# Nanobody design against archaeal methyltransferase-like protein 5

Target, methyltransferase-like protein 5 from Archaea: MRKKHLEMLLEQVSGFSSPSPSKEQYSTPATVAAELLHYAFMKGDITGTVYDLGCGCGILAIGAKLLGAEKVIGFDDDRDALEIARANAQKLGADVEFVCSSINEVHGKAHAVVMNPPFGAQVKGSDRPFLRKALELSSVVYSIHNAGSAEFIKKFISPSVITEHILIDFPIKRTFRFHTREVQVIKAEIFRIEKR

Starting binder, a nanobody numbered sequentially along its chain: QVQLVESGGGLVQAGASLRLSCAASGSISGLEVFKPGWYRQAPGKQRELVAAIFSESGTINYADSVKGRFTISRDRAKNMVYLQMNSLKPEDTAVYYCNFILLGDEGVRFSWGQGTQVTVSS

In silico complex, binder last:
Amino acid sequence: MRKKHLEMLLEQVSGFSSPSPSKEQYSTPATVAAELLHYAFMKGDITGTVYDLGCGCGILAIGAKLLGAEKVIGFDDDRDALEIARANAQKLGADVEFVCSSINEVHGKAHAVVMNPPFGAQVKGSDRPFLRKALELSSVVYSIHNAGSAEFIKKFISPSVITEHILIDFPIKRTFRFHTREVQVIKAEIFRIEKR
Amino acid sequence: QVQLVESGGGLVQAGASLRLSCAASGSISGLEVFKPGWYRQAPGKQRELVAAIFSESGTINYADSVKGRFTISRDRAKNMVYLQMNSLKPEDTAVYYCNFILLGDEGVRFSWGQGTQVTVSS
Repeated sequence: MRKKHLEMLLEQVSGFSSPSPSKEQYSTPATVAAELLHYAFMKGDITGTVYDLGCGCGILAIGAKLLGAEKVIGFDDDRDALEIARANAQKLGADVEFVCSSINEVHGKAHAVVMNPPFGAQVKGSDRPFLRKALELSSVVYSIHNAGSAEFIKKFISPSVITEHILIDFPIKRTFRFHTREVQVIKAEIFRIEKR
Repeated sequence: QVQLVESGGGLVQAGASLRLSCAASGSISGLEVFKPGWYRQAPGKQRELVAAIFSESGTINYADSVKGRFTISRDRAKNMVYLQMNSLKPEDTAVYYCNFILLGDEGVRFSWGQGTQVTVSS
């Protein structure tokens, strides 16, 4: 599948109805999701079982299924977000399982983990439980973090290693009182991590 | 414009078989059929996925409630999609809809048929 077509399909995924700023709940943009997933697909990592940690409304999980993963499970502790994720998956004909769970309670094994964890802007270190859990579940992890995180992540995941990284624009949509949306663009990085 | 027309529905007894057909007609040129699929809607329920074929990978997805009983297939040359429904149960009673996700240079389009009624008596 061409990255452009994947992005167009992922634009059909609806976002949060009541996002929580303290949980840093914002939808992964279709551009960013398509970049991560298309890269992972070209590496041969979208195969077998794929987990999406903190899946929100399901864009990464659904995209992994559209790319041909045999089994996809999305995990999030927000039950309302998962209802939206299930509706999104149905809309796109993607057979994805969604499980309501805290990050610490996730168990199993996956061929790859994909995730957009909290950047730590609201709660410092909120991404750390996600990184630890991902490396417990899989030998290959794709994760989105704020730009400039590479040295911290490299130390935190040791002896696991960053094998690839992609700098990308990450648009964040904000709603004003007058229903005018403001788009803020931050720099983010997509990391490919191999467990060692 | 892509037009989808379903056929093959009807009233049958539990345990029977039916084969649904979906014919695609109209201007499909320049559009990639990404996901031919079947959905169903029972009275008072939301529309749910029954089966889909992802055109690029050839992967086939079935709802858990129909696995082992239903088989989706397609004939690309005739622009036809089929749903073979075996061992029918009363809970399979619904209007069945054919759906295509179409990819063009300008975006994604969802094309739906009008539906065909399947009624399974006990």

All structures and binding effects here are computed rather than measured, and may be mistaken.

## 1. I101→V/G104→S

In the binder's CDR3, I101 rests against target L92, while G104 grazes target H5 and M8. Compared with the starting design, which is the initial reference, the pair seems to hurt predicted binding. The candidate has no reliable pose. Valine may be too short to cover L92, though the serine could also be responsible.

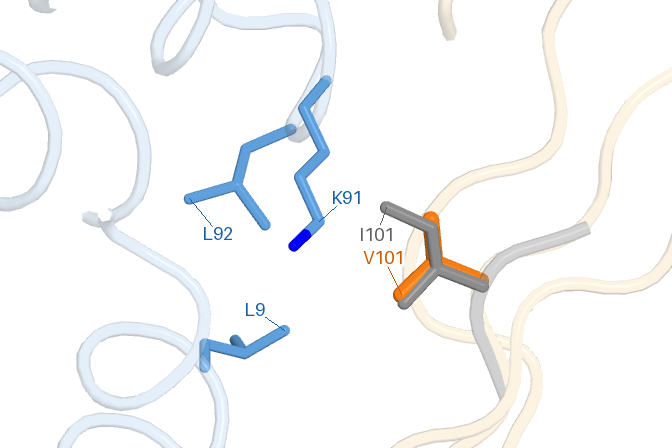
I101→V near target L9, K91 and L92, with the old side chain gray, the new one orange and target residues blue. These views use one predicted model apiece and draw its polar contacts as dashes; the text counts only contacts that most of the models share.

## 2. E56→M/F110→E

E56 in CDR2 lies against target M1 and hydrogen-bonds to its backbone. F110 in CDR3 covers target Q12, K91 and L92. These swaps are expected to lower affinity sharply. The binder's placement becomes uncertain. Methionine cannot make the same hydrogen bond, and glutamate likely puts a charge where a nonpolar ring fits.

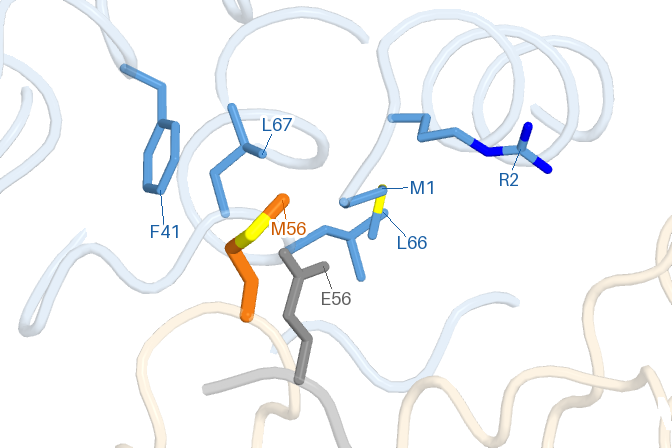
E56→M with target M1, R2, L66 and L67.

## 3. L103→F/E106→D

In CDR3, L103 touches target H5 and L9, and E106 has no lasting contact. When both swaps are introduced, the modelled complex is tighter, and this candidate becomes the reference. F103 keeps the leucine's partners and adds target M8, while D106 stays free. The broader ring plausibly covers more of this helix, although neither swap is tested alone.

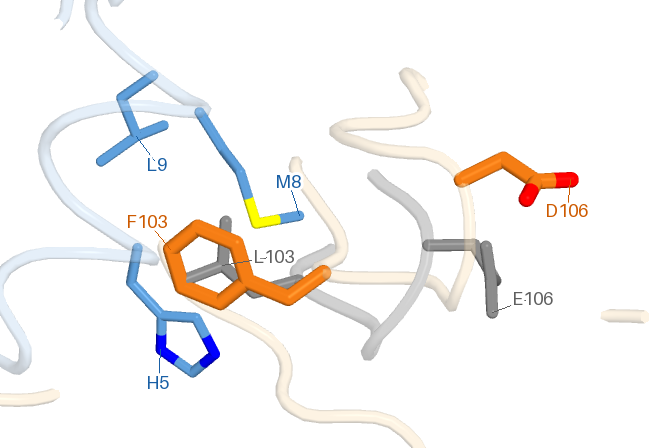
L103→F/E106→D beside target H5, M8 and L9.

## 4. E32→I/G107→N

E32 in CDR1 only brushes target H5, as G107 in CDR3 does target M8. The pair seems not to matter for predicted binding, so the reference stays. I32 makes no steady contact and N107 remains marginal. Binder D106 gains a salt bridge to target K4 while F103 loses target M8, and these changes may offset each other.

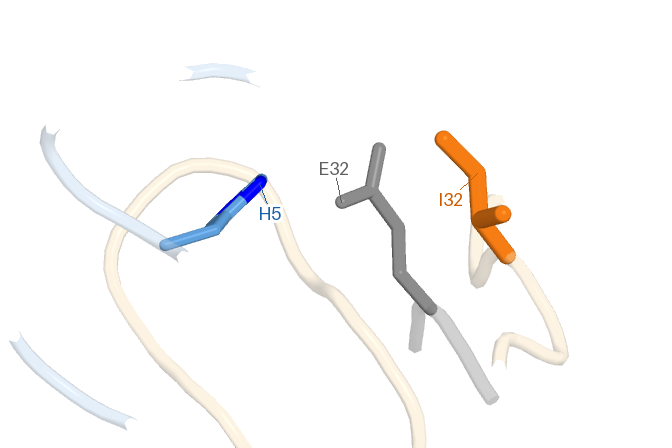
E32→I near target H5.

## 5. F54→I/N61→W

In CDR2, F54 leans on target L66 and N61 on target D95. The two swaps are expected to lower affinity greatly. No dependable pose emerges. Isoleucine may lack the ring's reach toward L66, and tryptophan may crowd the loop carrying D95.

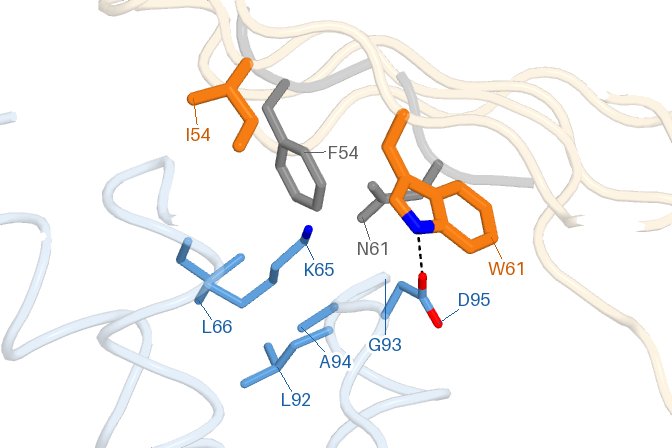
F54→I/N61→W with target L66, G93, A94 and D95.

## 6. F103→Q/G107→F

Binder F103 spans target H5, M8 and L9, and G107 sits at the edge of target M8. With these swaps, the complex is predicted to be much weaker. Its geometry is unresolved. Glutamine probably suits this largely nonpolar patch poorly, and a ring replacing glycine may distort CDR3.

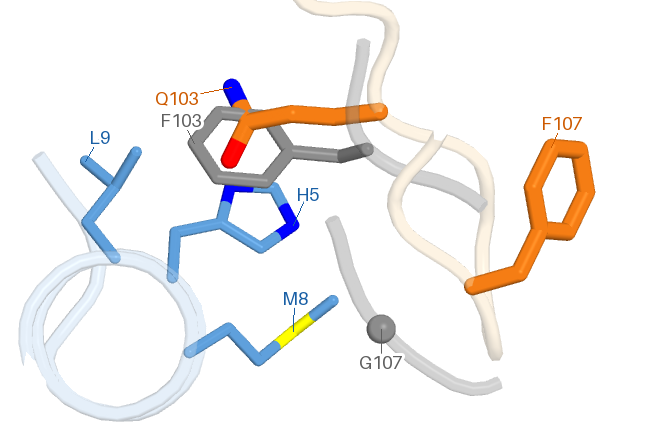
F103→Q/G107→F overlaid on the reference pose, with target H5, M8 and L9.

## 7. K35→N/V108→Y

K35 in CDR1 lies along target L92 and G93, while V108 in CDR3 nestles among target M8, L9 and Q12. The pair seems to hurt predicted binding badly. The candidate cannot be placed with confidence. Tyrosine may be too large for the valine's niche, though an effect of the asparagine cannot be excluded.

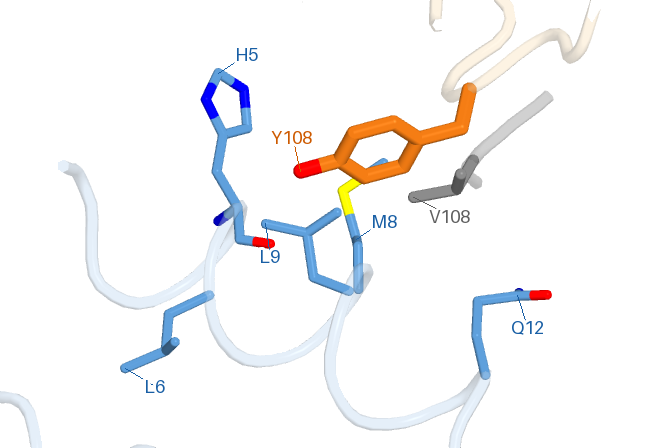
V108→Y overlaid on the reference pose, with target M8, L9 and Q12.

## 8. E32→L/E56→T

Binder E32 skims target H5, and E56 contacts target M1, with a hydrogen bond to its backbone. These swaps are expected to lower affinity. L32 remains peripheral, T56 touches M1 without the hydrogen bond, and binder K35 loses target L92. Threonine is probably too short to reach the backbone, which may explain part of the drop.

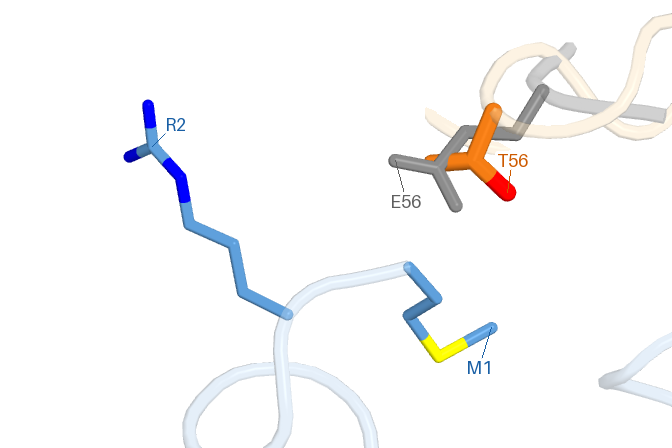
E56→T beside target M1 and R2.

## 9. K35→Q/G104→T

Binder K35 rests on target L92 and G93, and G104 just reaches target M8. When the pair is introduced, the computed complex is tighter, making this the new reference. Q35 and T104 only graze those same partners, so their own contacts do not explain the gain. The effect may be indirect, since in this design binder E32 forms a salt bridge with target R2 and a hydrogen bond with target H5.

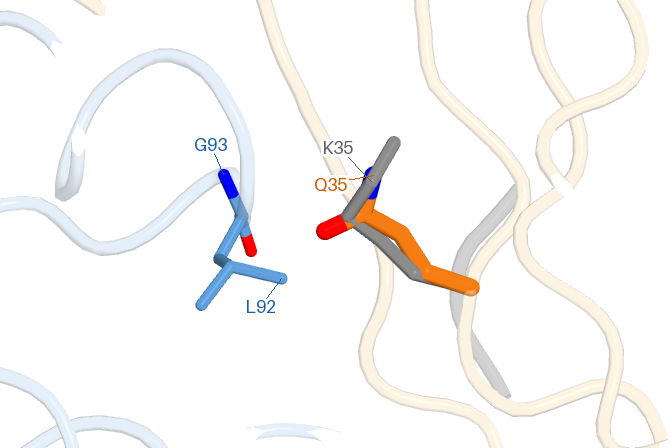
K35→Q beside target L92 and G93.

## 10. T104→I/G107→I

Binder T104 and G107 both lie at the fringe of target M8. The double swap seems to hurt predicted binding. I104 loses steady contact and I107 stays marginal, although binder D106 picks up a salt bridge to target K4. The extra hydrophobic bulk finds little to cover and may strain the loop.

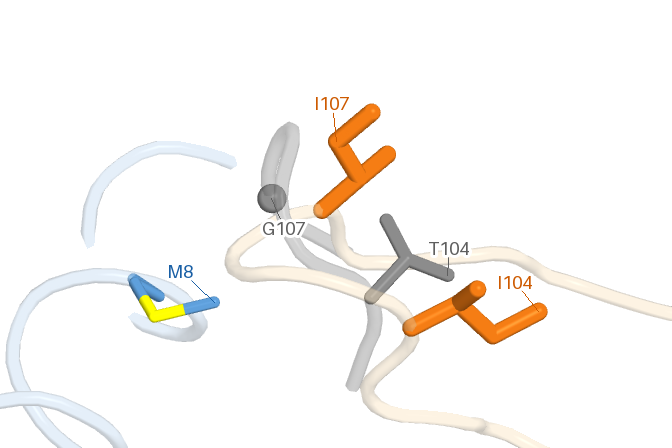
T104→I/G107→I near target M8.

## 11. E32→H/I101→Y

Binder E32 pairs with target R2 and hydrogen-bonds to target H5, while I101 meets target L92. These swaps are expected to lower affinity steeply. The model settles on no trustworthy pose. Histidine lacks the negative charge that suits R2, and tyrosine may overfill the space beside L92.

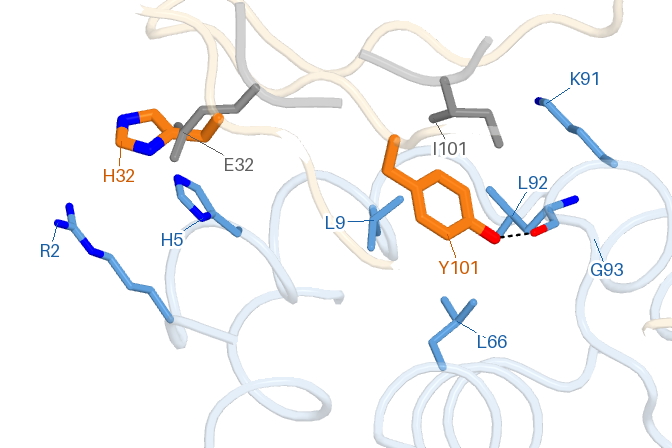
E32→H/I101→Y with target R2, H5, L9 and L92.

## 12. E32→I/T104→L

Binder E32 makes its polar links to target R2 and H5, and T104 brushes target M8. With both swapped, the complex is predicted to be weaker. I32 merely skims H5, and L104 gains nothing at M8. E32→I was part of the neutral candidate 4, but there it had no salt bridge to remove. Its cost may therefore depend on the surrounding design, or the leucine may be responsible.

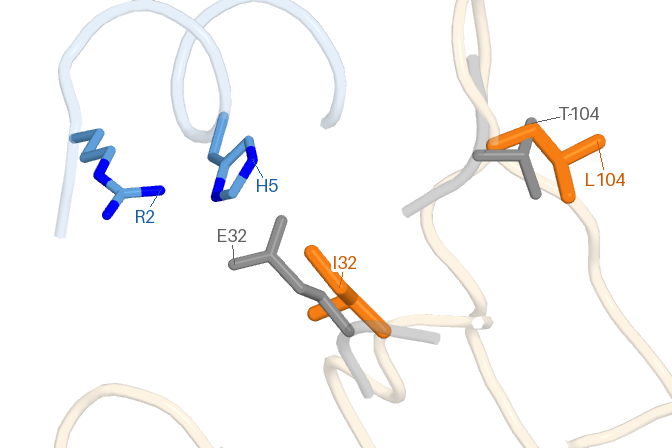
E32→I/T104→L with target R2 and H5.

## 13. F34→S/F110→H

F34 in CDR1 covers target M1, L9 and L66, and binder F110 covers target Q12, K91 and L92. The pair seems to hurt predicted binding. S34 retains only a faint touch on L9, and H110 keeps only K91. Binder Q35 gains a hydrogen bond to the target L92 backbone, E56 gains one to target H5, and F54 reaches target K65. These apparently cannot make up for the lost nonpolar surface.

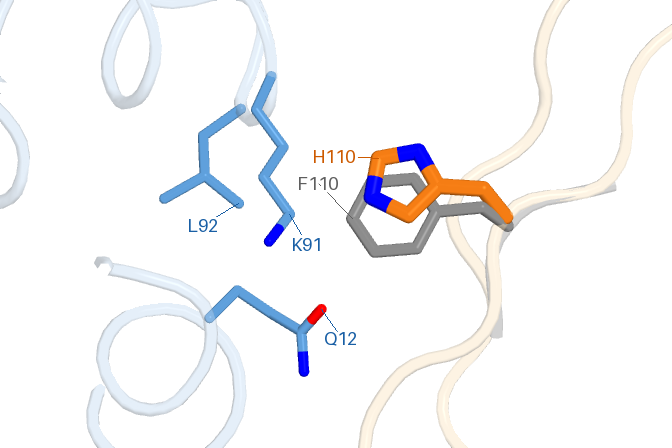
F110→H with target Q12, K91 and L92.

## 14. I101→V/V108→Q

Binder I101 contacts target L92, and V108 fits against target M8, L9 and Q12. These swaps are expected to lower affinity severely. The binding mode is left uncertain, as it was with V101 in candidate 1. A shorter side chain at 101 and a longer, polar one at 108 may both loosen the hydrophobic fit.

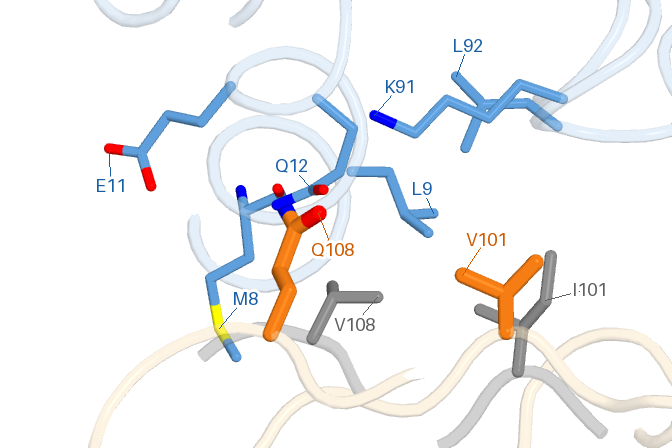
I101→V/V108→Q overlaid on the reference pose, with target M8, L9, Q12 and L92.

## 15. T104→S/V108→S

Binder T104 is peripheral to target M8, whereas V108 sits snugly by target M8, L9 and Q12. When serines replace both, the modelled complex is far weaker. No convincing pose is found. Tyrosine, glutamine and serine at 108 all accompany large predicted losses, which suggests a need for a compact hydrophobic residue, though each comes with another swap.

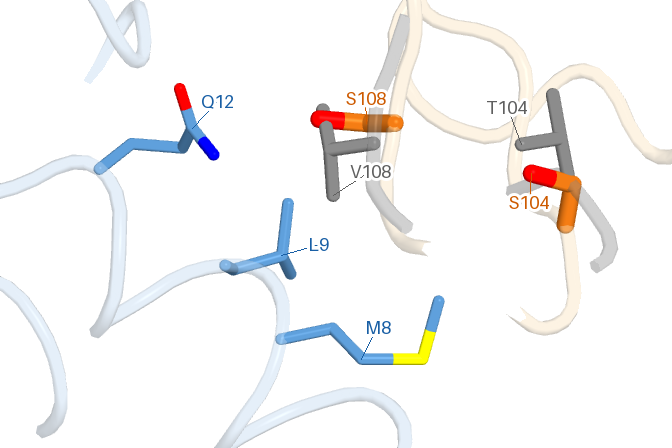
T104→S/V108→S overlaid on the reference pose, with target M8, L9 and Q12.

## 16. F54→L/I101→R

Binder F54 now touches target G93 as well as L66, and I101 lies against target L92. The pair seems to hurt predicted binding heavily. The candidate's position on the target is unclear. Arginine likely forces a long, charged side chain into a nonpolar spot, while leucine may cover less than the ring does.

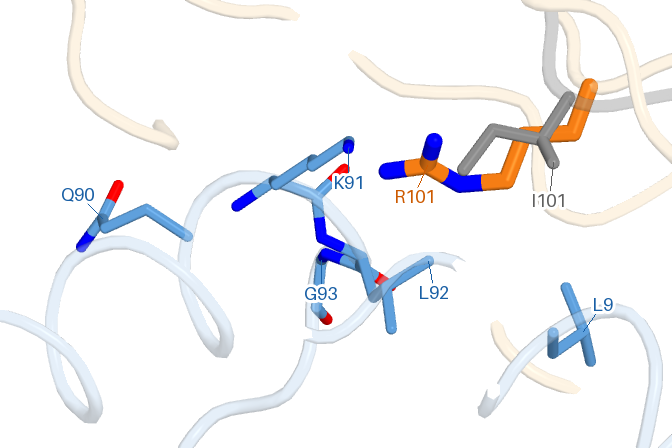
I101→R overlaid on the reference pose, with target L9, K91, L92 and G93.

## 17. P36→M/A52→V

P36 in CDR1 has no stable target contact, and A52 in CDR2 just reaches target G93. These swaps are expected to raise affinity greatly, and the candidate becomes the reference. V52 sits firmly against G93, M36 makes no steady contact, and binder Q35 hydrogen-bonds to the target L92 backbone. Binder E32 loses target R2 and H5, and F54 loses target G93. Valine plausibly fills a gap over the glycine, while replacing proline may let CDR1 settle differently. The two effects cannot be separated.

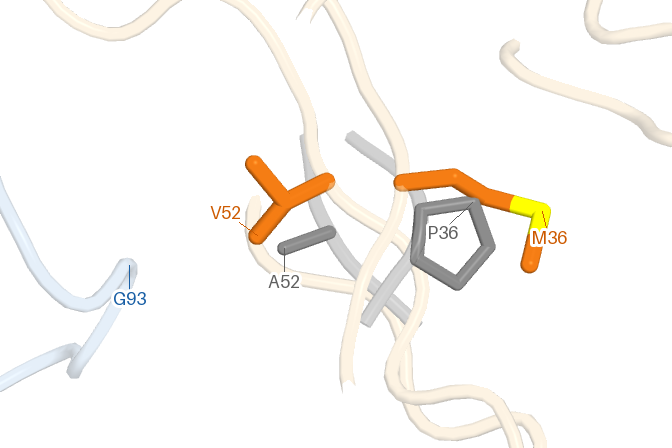
P36→M/A52→V with target G93.

## What this target wants from a binder

Candidate 17 is the best overall, with a confidently modelled interface and much stronger predicted binding than the start. It carries K35→Q/P36→M/A52→V/L103→F/G104→T/E106→D.

Final sequence: QVQLVESGGGLVQAGASLRLSCAASGSISGLEVFQMGWYRQAPGKQRELVAVIFSESGTINYADSVKGRFTISRDRAKNMVYLQMNSLKPEDTAVYYCNFILFTDDGVRFSWGQGTQVTVSS

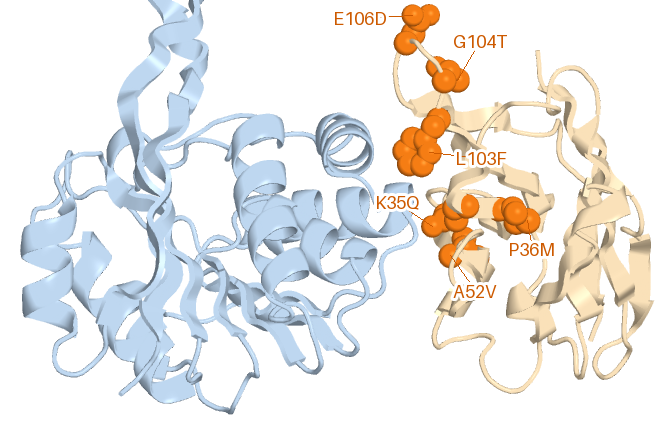
The final complex, with the target pale blue, the binder pale orange and side chains that differ from the start as orange spheres.

The predictions favor close-fitting hydrophobic side chains over the target's helices. Binder F34 and F54 meet target L66, with F34 also reaching M1 and L9. Binder F103 and the compact V108 lie along the target helix running through H5, M8, L9 and Q12, and F110 bridges target Q12 to K91 and L92. Isoleucine looks preferable at binder 101, as every candidate with a smaller, larger or charged residue there fares worse.

Around target Q90 to D95, the models favor a small hydrophobe and backbone hydrogen bonds. Binder V52 and framework L49 cover target G93. Binder Q35 bonds to the backbone of target L92, and N61 to that of G93. Framework Y39 and the backbone of L49 bond to target Q90, though neither position is varied.

The predictions argue against polar replacements at binder 34, 103, 108 and 110, large rings at 61, 101 and 108, and aliphatic substitutes for F54. Added hydrophobic bulk at 104 and 107 brings no predicted benefit. Salt bridges at the rim, to target R2 or K4, look dispensable, since the best design has neither. Because all swaps come in pairs, each single-position preference remains an inference.